The target is a STAS domain-containing protein from Thiomicrospira, and the sequence used here may cover just one domain of it. The site addressed by the binder, a nanobody (VHH), is formed mostly by helices, with a few loop residues.

Target sequence: MSSQVTLPENLTIHHINDHFAELKQSILSENENLVFDAGQIDSIDTSGLQMLLALVENLKSREVSFNWQNVNSTLKDNALNIGLVSQLQLQ

Starting nanobody: QVQLQESGGGLVQAGGSLRLSCKASGITVSISLMTWYRQAPGKERELVALITVGGVTETVDSVKGRFTISRDNVQNTVYLEMNNLKPEDTAVYYCNAIEFETLDMYWGQGTQVTVSS

In silico complex, binder last:
């Protein structure tokens, strides 16, 4: 079964611990397919990018397929600035 | 229990170099996303450099070409080599780990780096 994970509006250092705790259960419970919905992301800093990278690396290590939906310029530009576009598989 | 212990901070003149170490116990650096953060006075904690499980390294633009992250899997230690230090680099530097299988996140206590002009 595929599932969708909607990423929260503020992926920043002040909120990251709470978001990580919520999101990791969704990631760890998924064994087939996952869709990241990035449409709500309004702000992201480097801690948010680190979190996304960790989630993606976990999925890759378990051979769980994933794709992105609704990628906006906020996510893409910030991922580009730190050099994580390829690692996050953002096209 | 997991512990990340930073060392190697101190006072250094602008243009100088330092090497920070992050010794890990209770967690294995080779299967963790290892990251250095820093927090300058009055500023938010920000990522400086990371090294992926696969060994890919990235640094933020403000330190690119000056800072290098590396990892020694035998000693279970991550390093931050800092060259051509500037007063703007003055901060507490924190080691961070996310164990990739469990997604558990851990922070070190931090080490102070002070760069005087």
């Amino acid at each position: 079964m595929s599932s969708q994970v909607t990423l929260p509006e503020n992926l920043t250092i002040h909120h990251i611990n709470d978001h990580f705790a919520e999101l990791k259960q969704s990631i760890l419970s998924e064994n087939e397919n996952l869709v990241f919905d990035a449409g709500q992301i309004d702000s992201i800093d480097t801690s948010g990018l680190q979190m996304l990278l960790a989630l993606v690396e976990n999925l890759k290590s378990r051979e769980v397929s994933f794709n992105w939906q609704n990628v906006n310029s906020t996510l893409k530009d910030n991922a580009l600035n730190i050099g994580l576009v390829s690692q996050l598989q953002l096209q | 229990q997991v512990q990340l212990q930073e060392s190697g901070g101190g006072l250094v003149q602008a243009g100088g170099s330092l090497r920070l170490s992050c010794k890990a116990s209770g967690i294995t650096v080779s299967i963790s996303l290892m990251t250095w953060y820093r927090q300058a006075p009055g500023k938010e904690r920000e990522l400086v450099a990371l090294i992926t499980v696969g060994g890919v390294t990235e640094t933020v633009d403000s330190v690119k070409g000056r800072f290098t992250i590396s990892r020694d899997n035998v000693q279970n230690t991550v390093y931050l080599e800092m060259n051509n230090l500037k007063p703007e680099d003055t901060a507490v530097y924190y080691c961070n780990a996310i164990e990739f299988e469990t997604l558990d996140m851990y922070w070190g206590q931090g080490t102070q780096v002070t760069v005087s002009s």

Every structure and binding outcome described here comes from computation, and nothing has been measured. Residues are numbered sequentially along each chain, without an antibody numbering scheme.

In the starting model, the binder's CDR3 lies against target F20, K24, A54 and N58. Target Q50 hydrogen-bonds with binder T35, Y37 and N96, while CDR2 and nearby framework residues meet target L53, I82 and G83. Each step alters the baseline, the best design so far, and is compared with it.

## Step 1: G54->S

G54->S in CDR2 leaves predicted binding about the same. Neither glycine nor serine keeps a steady contact with the target, so the added hydroxyl has no evident partner there. The baseline keeps G54.

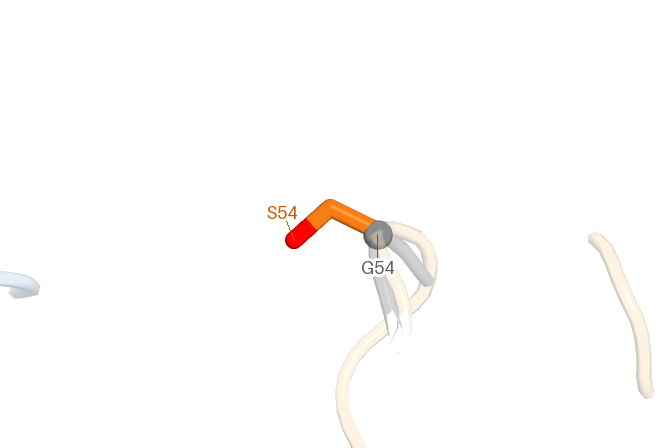
G54->S, with no target residue near enough to draw; close-ups show the old side chain in gray, the new one in orange and target residues in blue. In every panel, a dashed line is a polar contact in that particular model; a bond that most other predictions lack is treated as absent in the text.

## Step 2: L103->D

L103->D in CDR3 is predicted to diminish binding greatly. Leucine sits in a largely hydrophobic patch formed by target F20, K24, I27, L28, A54, L55 and N58. With aspartate, the binder cannot be placed reliably, plausibly because burying a charge among nonpolar side chains is costly. L103 stays.

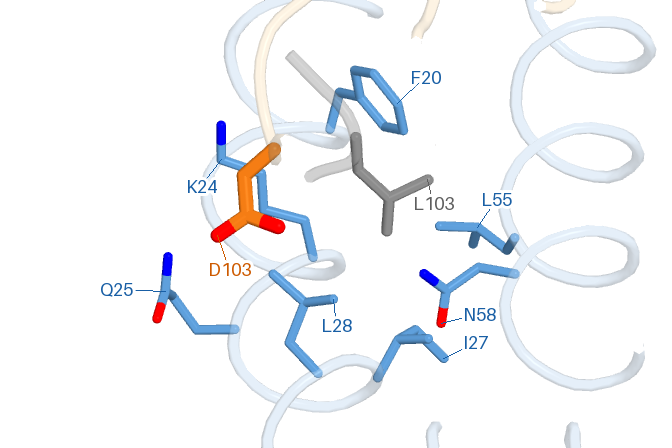
L103->D laid onto the earlier design's pose, with target residues including F20, K24, I27, L28 and L55.

## Step 3: I98->L

The calculation strongly disfavors I98->L in CDR3. Isoleucine rests against target F20, Q50 and A54, whereas leucine keeps F20 and A54 but loses Q50. The side chains are equal in size and similarly hydrophobic, so shape is the likely issue: isoleucine branches next to the backbone, and leucine one carbon farther out. I98 is retained.

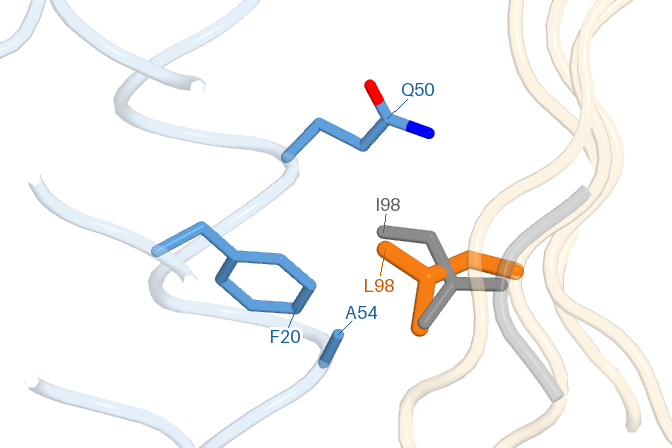
I98->L beside target F20, Q50 and A54.

## Step 4: E101->H + L103->Y

E101->H + L103->Y, both in CDR3, is expected to hurt badly. In the baseline, E101 hydrogen-bonds through its backbone to target N58, and L103 occupies the hydrophobic patch. The variant yields no dependable model of the complex. Tyrosine may be too bulky for the patch, but this step cannot separate the substitutions, and neither is kept.

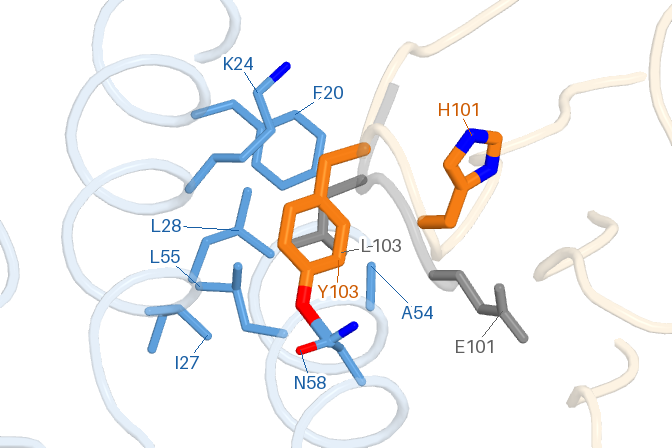
E101->H + L103->Y with target residues including F20, K24, L28 and N58.

## Step 5: T52->K + T59->F

T52->K + T59->F in CDR2 is predicted to boost binding. T52 only grazes target L53 and Q87. The longer lysine lies along target L53 and E57, forms a salt bridge with E57 and hydrogen-bonds to Q87. Binder position 59 hardly reaches target I82 with either side chain.

Elsewhere, binder E58 trades its contact with target G83 for a hydrogen bond to Q87, binder W107 meets target I13, and binder E101 loses its bond to target N58. The contacts suggest that lysine supplies the gain, though neither substitution is tested alone. Both enter the baseline.

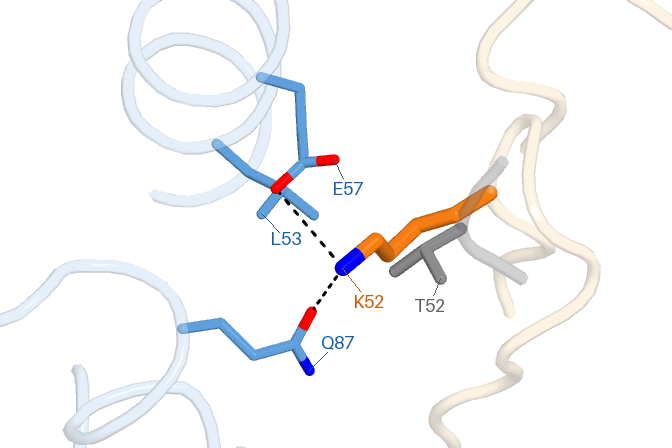
T52->K with target L53, E57 and Q87.

## Step 6: L103->R

L103->R is disfavored by the calculation. Where leucine nestles into the hydrophobic patch, arginine merely brushes target F20 and K24. The binder shifts, gaining framework contacts with target T46 and I82 but losing those with H14 and S47. A long, charged side chain seems a poor match for this mostly nonpolar surface, and the baseline is unchanged.

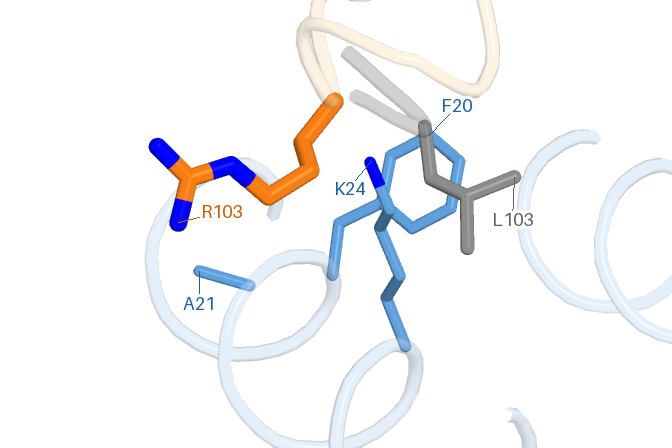
L103->R, with the old binder laid onto the new pose, near target F20, A21 and K24.

## Step 7: L33->N + E101->H

L33->N + E101->H, in CDR1 and CDR3 respectively, is expected to hurt. L33 leans on target L53 and A54, while the polar asparagine scarcely reaches A54. H101 restores the backbone hydrogen bond to target N58, but binder T35, Y37 and I98 all lose their packing against target Q50. Lost hydrophobic contact at position 33 is a plausible cause, although it is not isolated. Both substitutions are dropped.

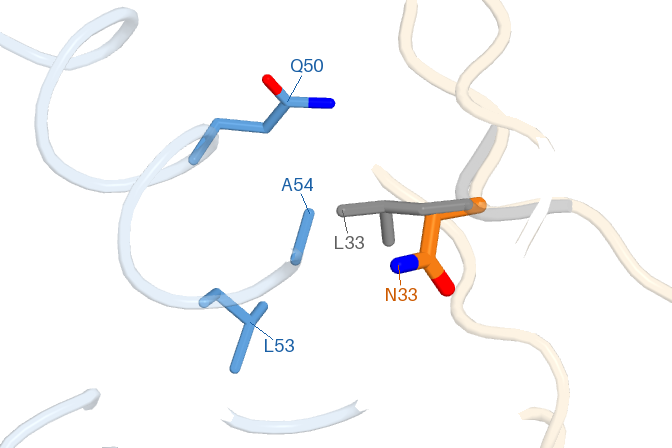
L33->N next to target Q50, L53 and A54.

## Step 8: E58->W

E58->W in CDR2 is predicted to diminish binding. Glutamate hydrogen-bonds to target Q87, whereas tryptophan lies against target I82 and bonds to its backbone. These new contacts apparently do not make up for losing Q87 or for accommodating a large ring. E58 remains in the baseline.

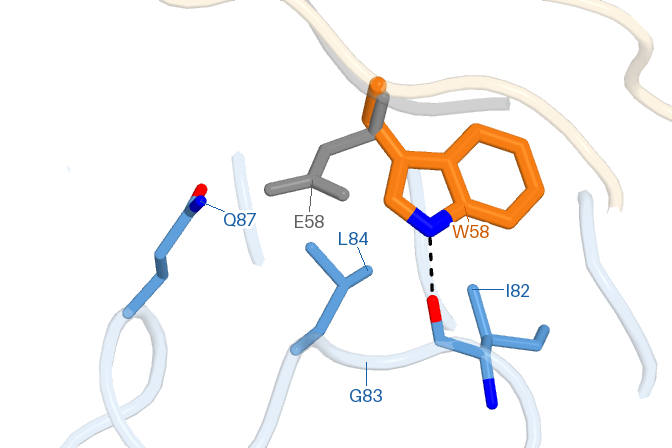
E58->W with target I82, G83, L84 and Q87.

## Step 9: I98->V

I98->V makes little difference to predicted binding and is not adopted. Valine keeps target F20 and A54 and loses Q50, just as leucine does in step 3. Losing Q50 therefore cannot alone explain leucine's large penalty. Branching next to the backbone, which valine shares with isoleucine, may matter more.

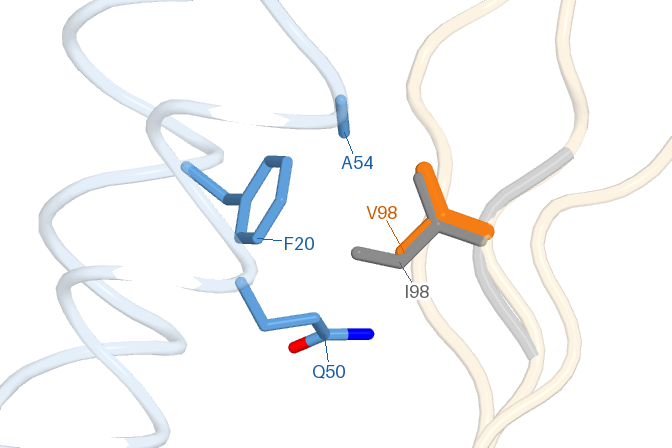
I98->V beside target F20, Q50 and A54.

## Step 10: E58->D

E58->D is expected to hurt severely. Aspartate keeps the charge but is one carbon shorter. The hydrogen bond to target Q87 disappears, leaving only glancing contact with I82, G83, L84 and Q87. A carboxylate held near the interface without a partner could account for the cost. The substitution is discarded.

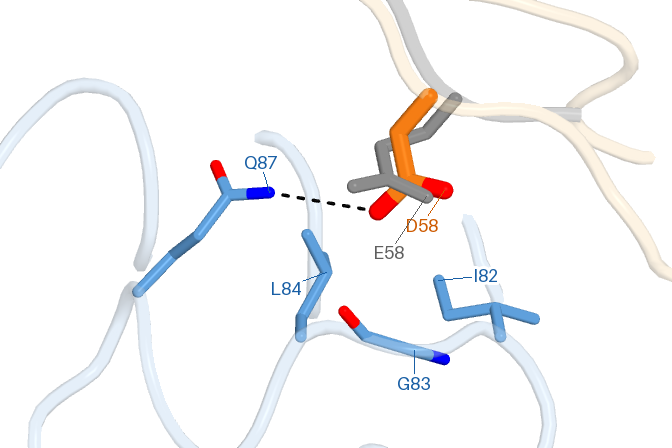
E58->D with target I82, G83, L84 and Q87.

## Step 11: E58->Q

The calculation favors E58->Q. Glutamine preserves the hydrogen bond to target Q87, adds one to the backbone of I82 and settles against G83 and L84. It has glutamate's reach, but its neutral amide can also donate hydrogen bonds, which probably suits the backbone carbonyls here. Binder V60 also gains contact with target I82, and Q58 joins the baseline.

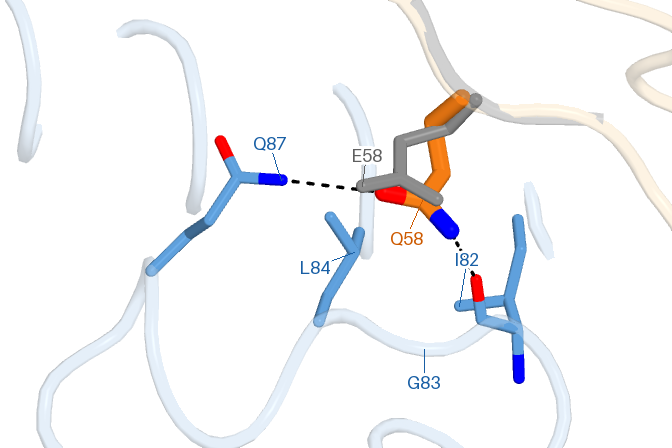
E58->Q with target I82, G83, L84 and Q87.

## Step 12: L103->Y

L103->Y on its own is predicted to diminish binding sharply. Tyrosine covers much of leucine's patch, losing target I27 while adding L55 and a hydrogen bond to N58. However, the binder shifts: its E44 loses a hydrogen bond to target H14, and its T35 and Y37 lose packing against target Q50 and S47, respectively. The ring seems to fit only at the expense of the wider interface, so L103 is kept.

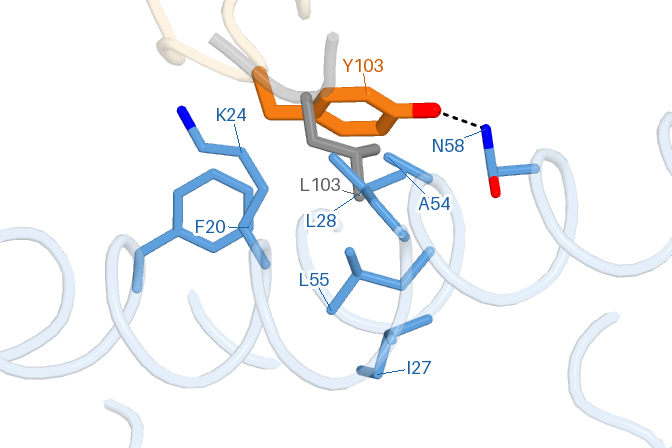
L103->Y among target F20, K24, I27, L28, A54, L55 and N58.

## Step 13: F100->L

F100->L in CDR3 is expected to help. Both residues lie against target E57 and N58 and hydrogen-bond to N58 through the backbone, but leucine gives up contact with S61. Binder K52 also comes close to the like charge of target K60. These contacts do not explain the gain. L100 is carried forward.

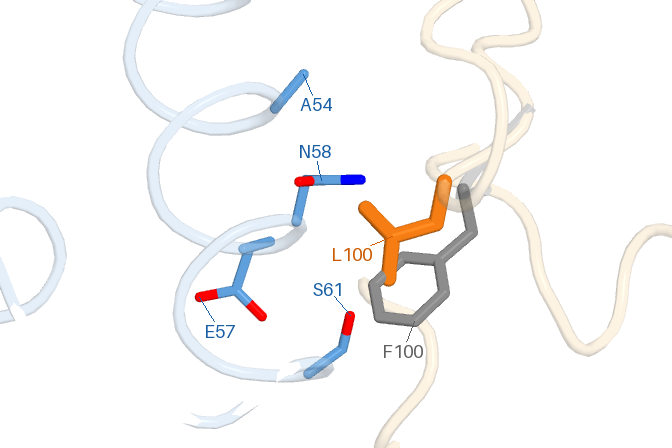
F100->L near target A54, E57, N58 and S61.

## Step 14: L33->R + L100->T

L33->R + L100->T is disfavored by the calculation. Arginine leaves target L53, keeps A54, and adds a salt bridge to E57 and a hydrogen bond to Q50. Threonine retains the backbone bond to target N58 but loses leucine's packing. Binder T35 and Y37 both lose their hydrogen bonds to target Q50, while binder Q58 gains one. The new polar contacts may simply displace better ones, though neither substitution can be singled out. The baseline stands.

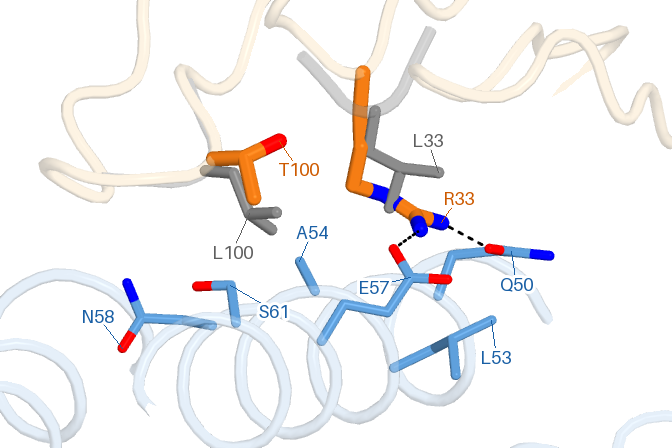
L33->R + L100->T with target Q50, L53, A54, E57, N58 and S61.

## Step 15: T35->A

T35->A in CDR1 is expected neither to help nor to hurt appreciably. Threonine touches and hydrogen-bonds to target Q50, which alanine hardly reaches, and binder M105 picks up contact with target I16. This bond appears dispensable, perhaps because Q50 has other partners. The baseline retains T35.

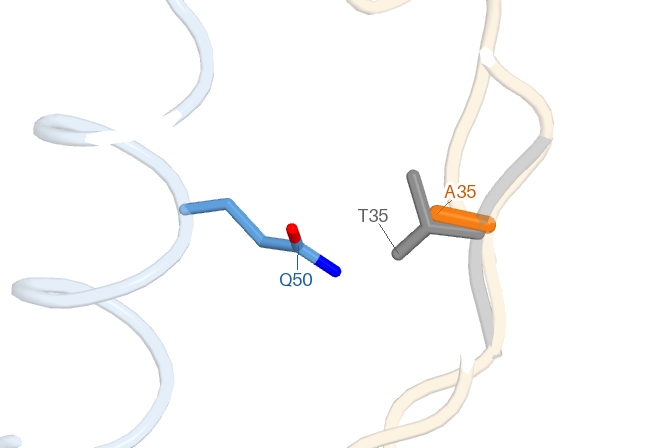
T35->A beside target Q50.

## Step 16: L103->Y

L103->Y, now made on the baseline carrying L100, is again predicted to diminish binding greatly. Leucine spans the hydrophobic patch, but the tyrosine variant has no trustworthy placement from which to read contacts. Together with step 12, this suggests that the patch does not readily accept a large ring with a polar tip. L103 stays.

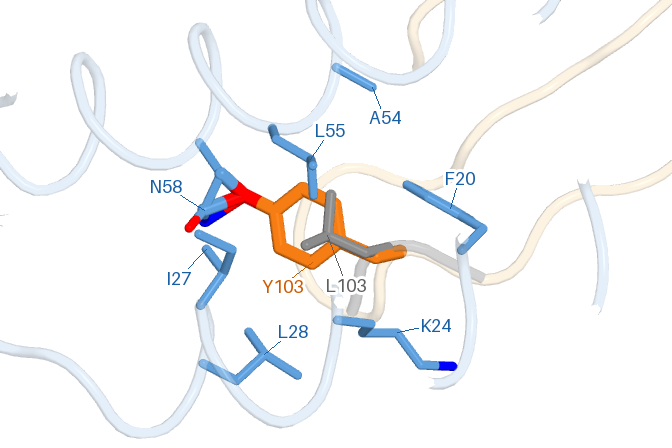
L103->Y with target residues including F20, I27, L28, L55 and N58.

## Step 17: V56->S

The calculation is roughly indifferent to V56->S in CDR2. Valine only skims target Q87, and serine makes no lasting contact, as fits a position at the edge of the interface. Binder K52 no longer sits close to target K60, with no evident benefit. V56 is kept.

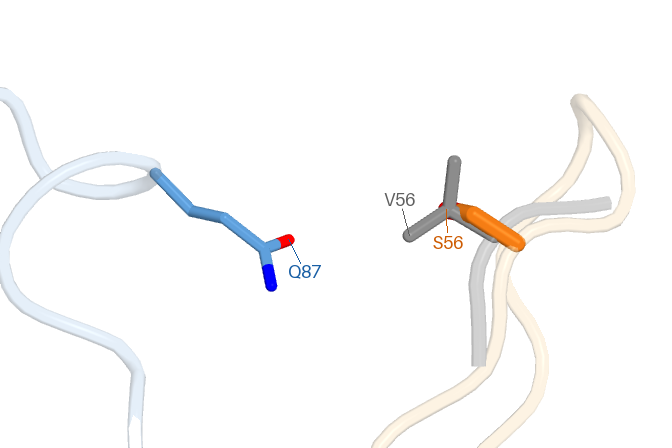
V56->S near target Q87.

## Step 18: L33->H

L33->H is expected to hurt. Histidine keeps leucine's contacts with target L53 and A54 and also reaches E57, so the contacts alone do not explain the decline. Its flat, polar ring may suit L53 and A54 less well than an aliphatic side chain, which would also fit the asparagine and arginine variants. The baseline keeps L33.

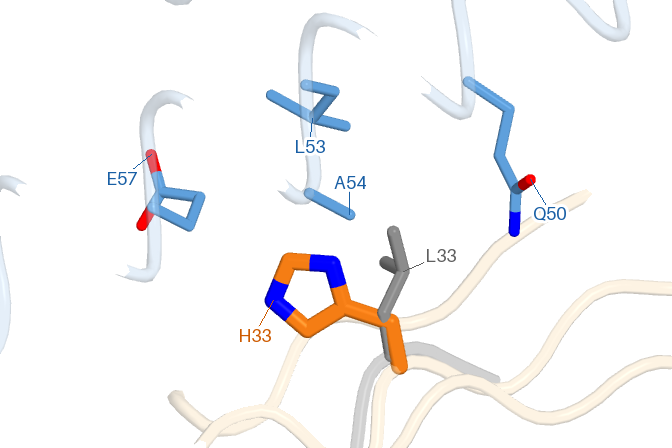
L33->H with target Q50, L53, A54 and E57.

## The resulting design

The best design carries T52->K + E58->Q + T59->F + F100->L. The calculation favors it by a wide margin over the starting nanobody, and its interface is predicted with confidence.

Final nanobody: QVQLQESGGGLVQAGGSLRLSCKASGITVSISLMTWYRQAPGKERELVALIKVGGVTQFVDSVKGRFTISRDNVQNTVYLEMNNLKPEDTAVYYCNAIELETLDMYWGQGTQVTVSS

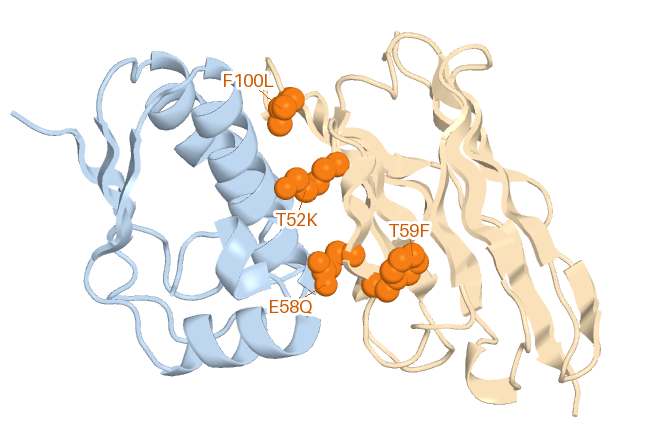
The whole final complex, with the target in pale blue, the binder in pale orange and the side chains that differ from the start as orange spheres.

## What the target wants from a binder

The predictions favor well-fitting aliphatic side chains against the target's helices. Binder position 103 prefers leucine in the patch around target F20, I27 and L28, with aspartate, arginine and tyrosine all disfavored. Binder position 98 accepts isoleucine or valine but not leucine. Leucine is also preferred at binder position 33, facing target L53 and A54, and is favored over phenylalanine at 100.

In CDR2, the predictions favor polar side chains with enough reach. Glutamine at binder position 58 links target Q87 with the backbone of I82 and G83. Lysine at 52, introduced together with F59, pairs with target E57. The substitutions tried at binder positions 35, 54 and 56 change little.

The calculation argues against charge or extra bulk at binder position 103, polar replacements at 33, and a short acid or large ring at 58. New contacts also deserve caution when they shift the binder or disturb several partners of target Q50 at once.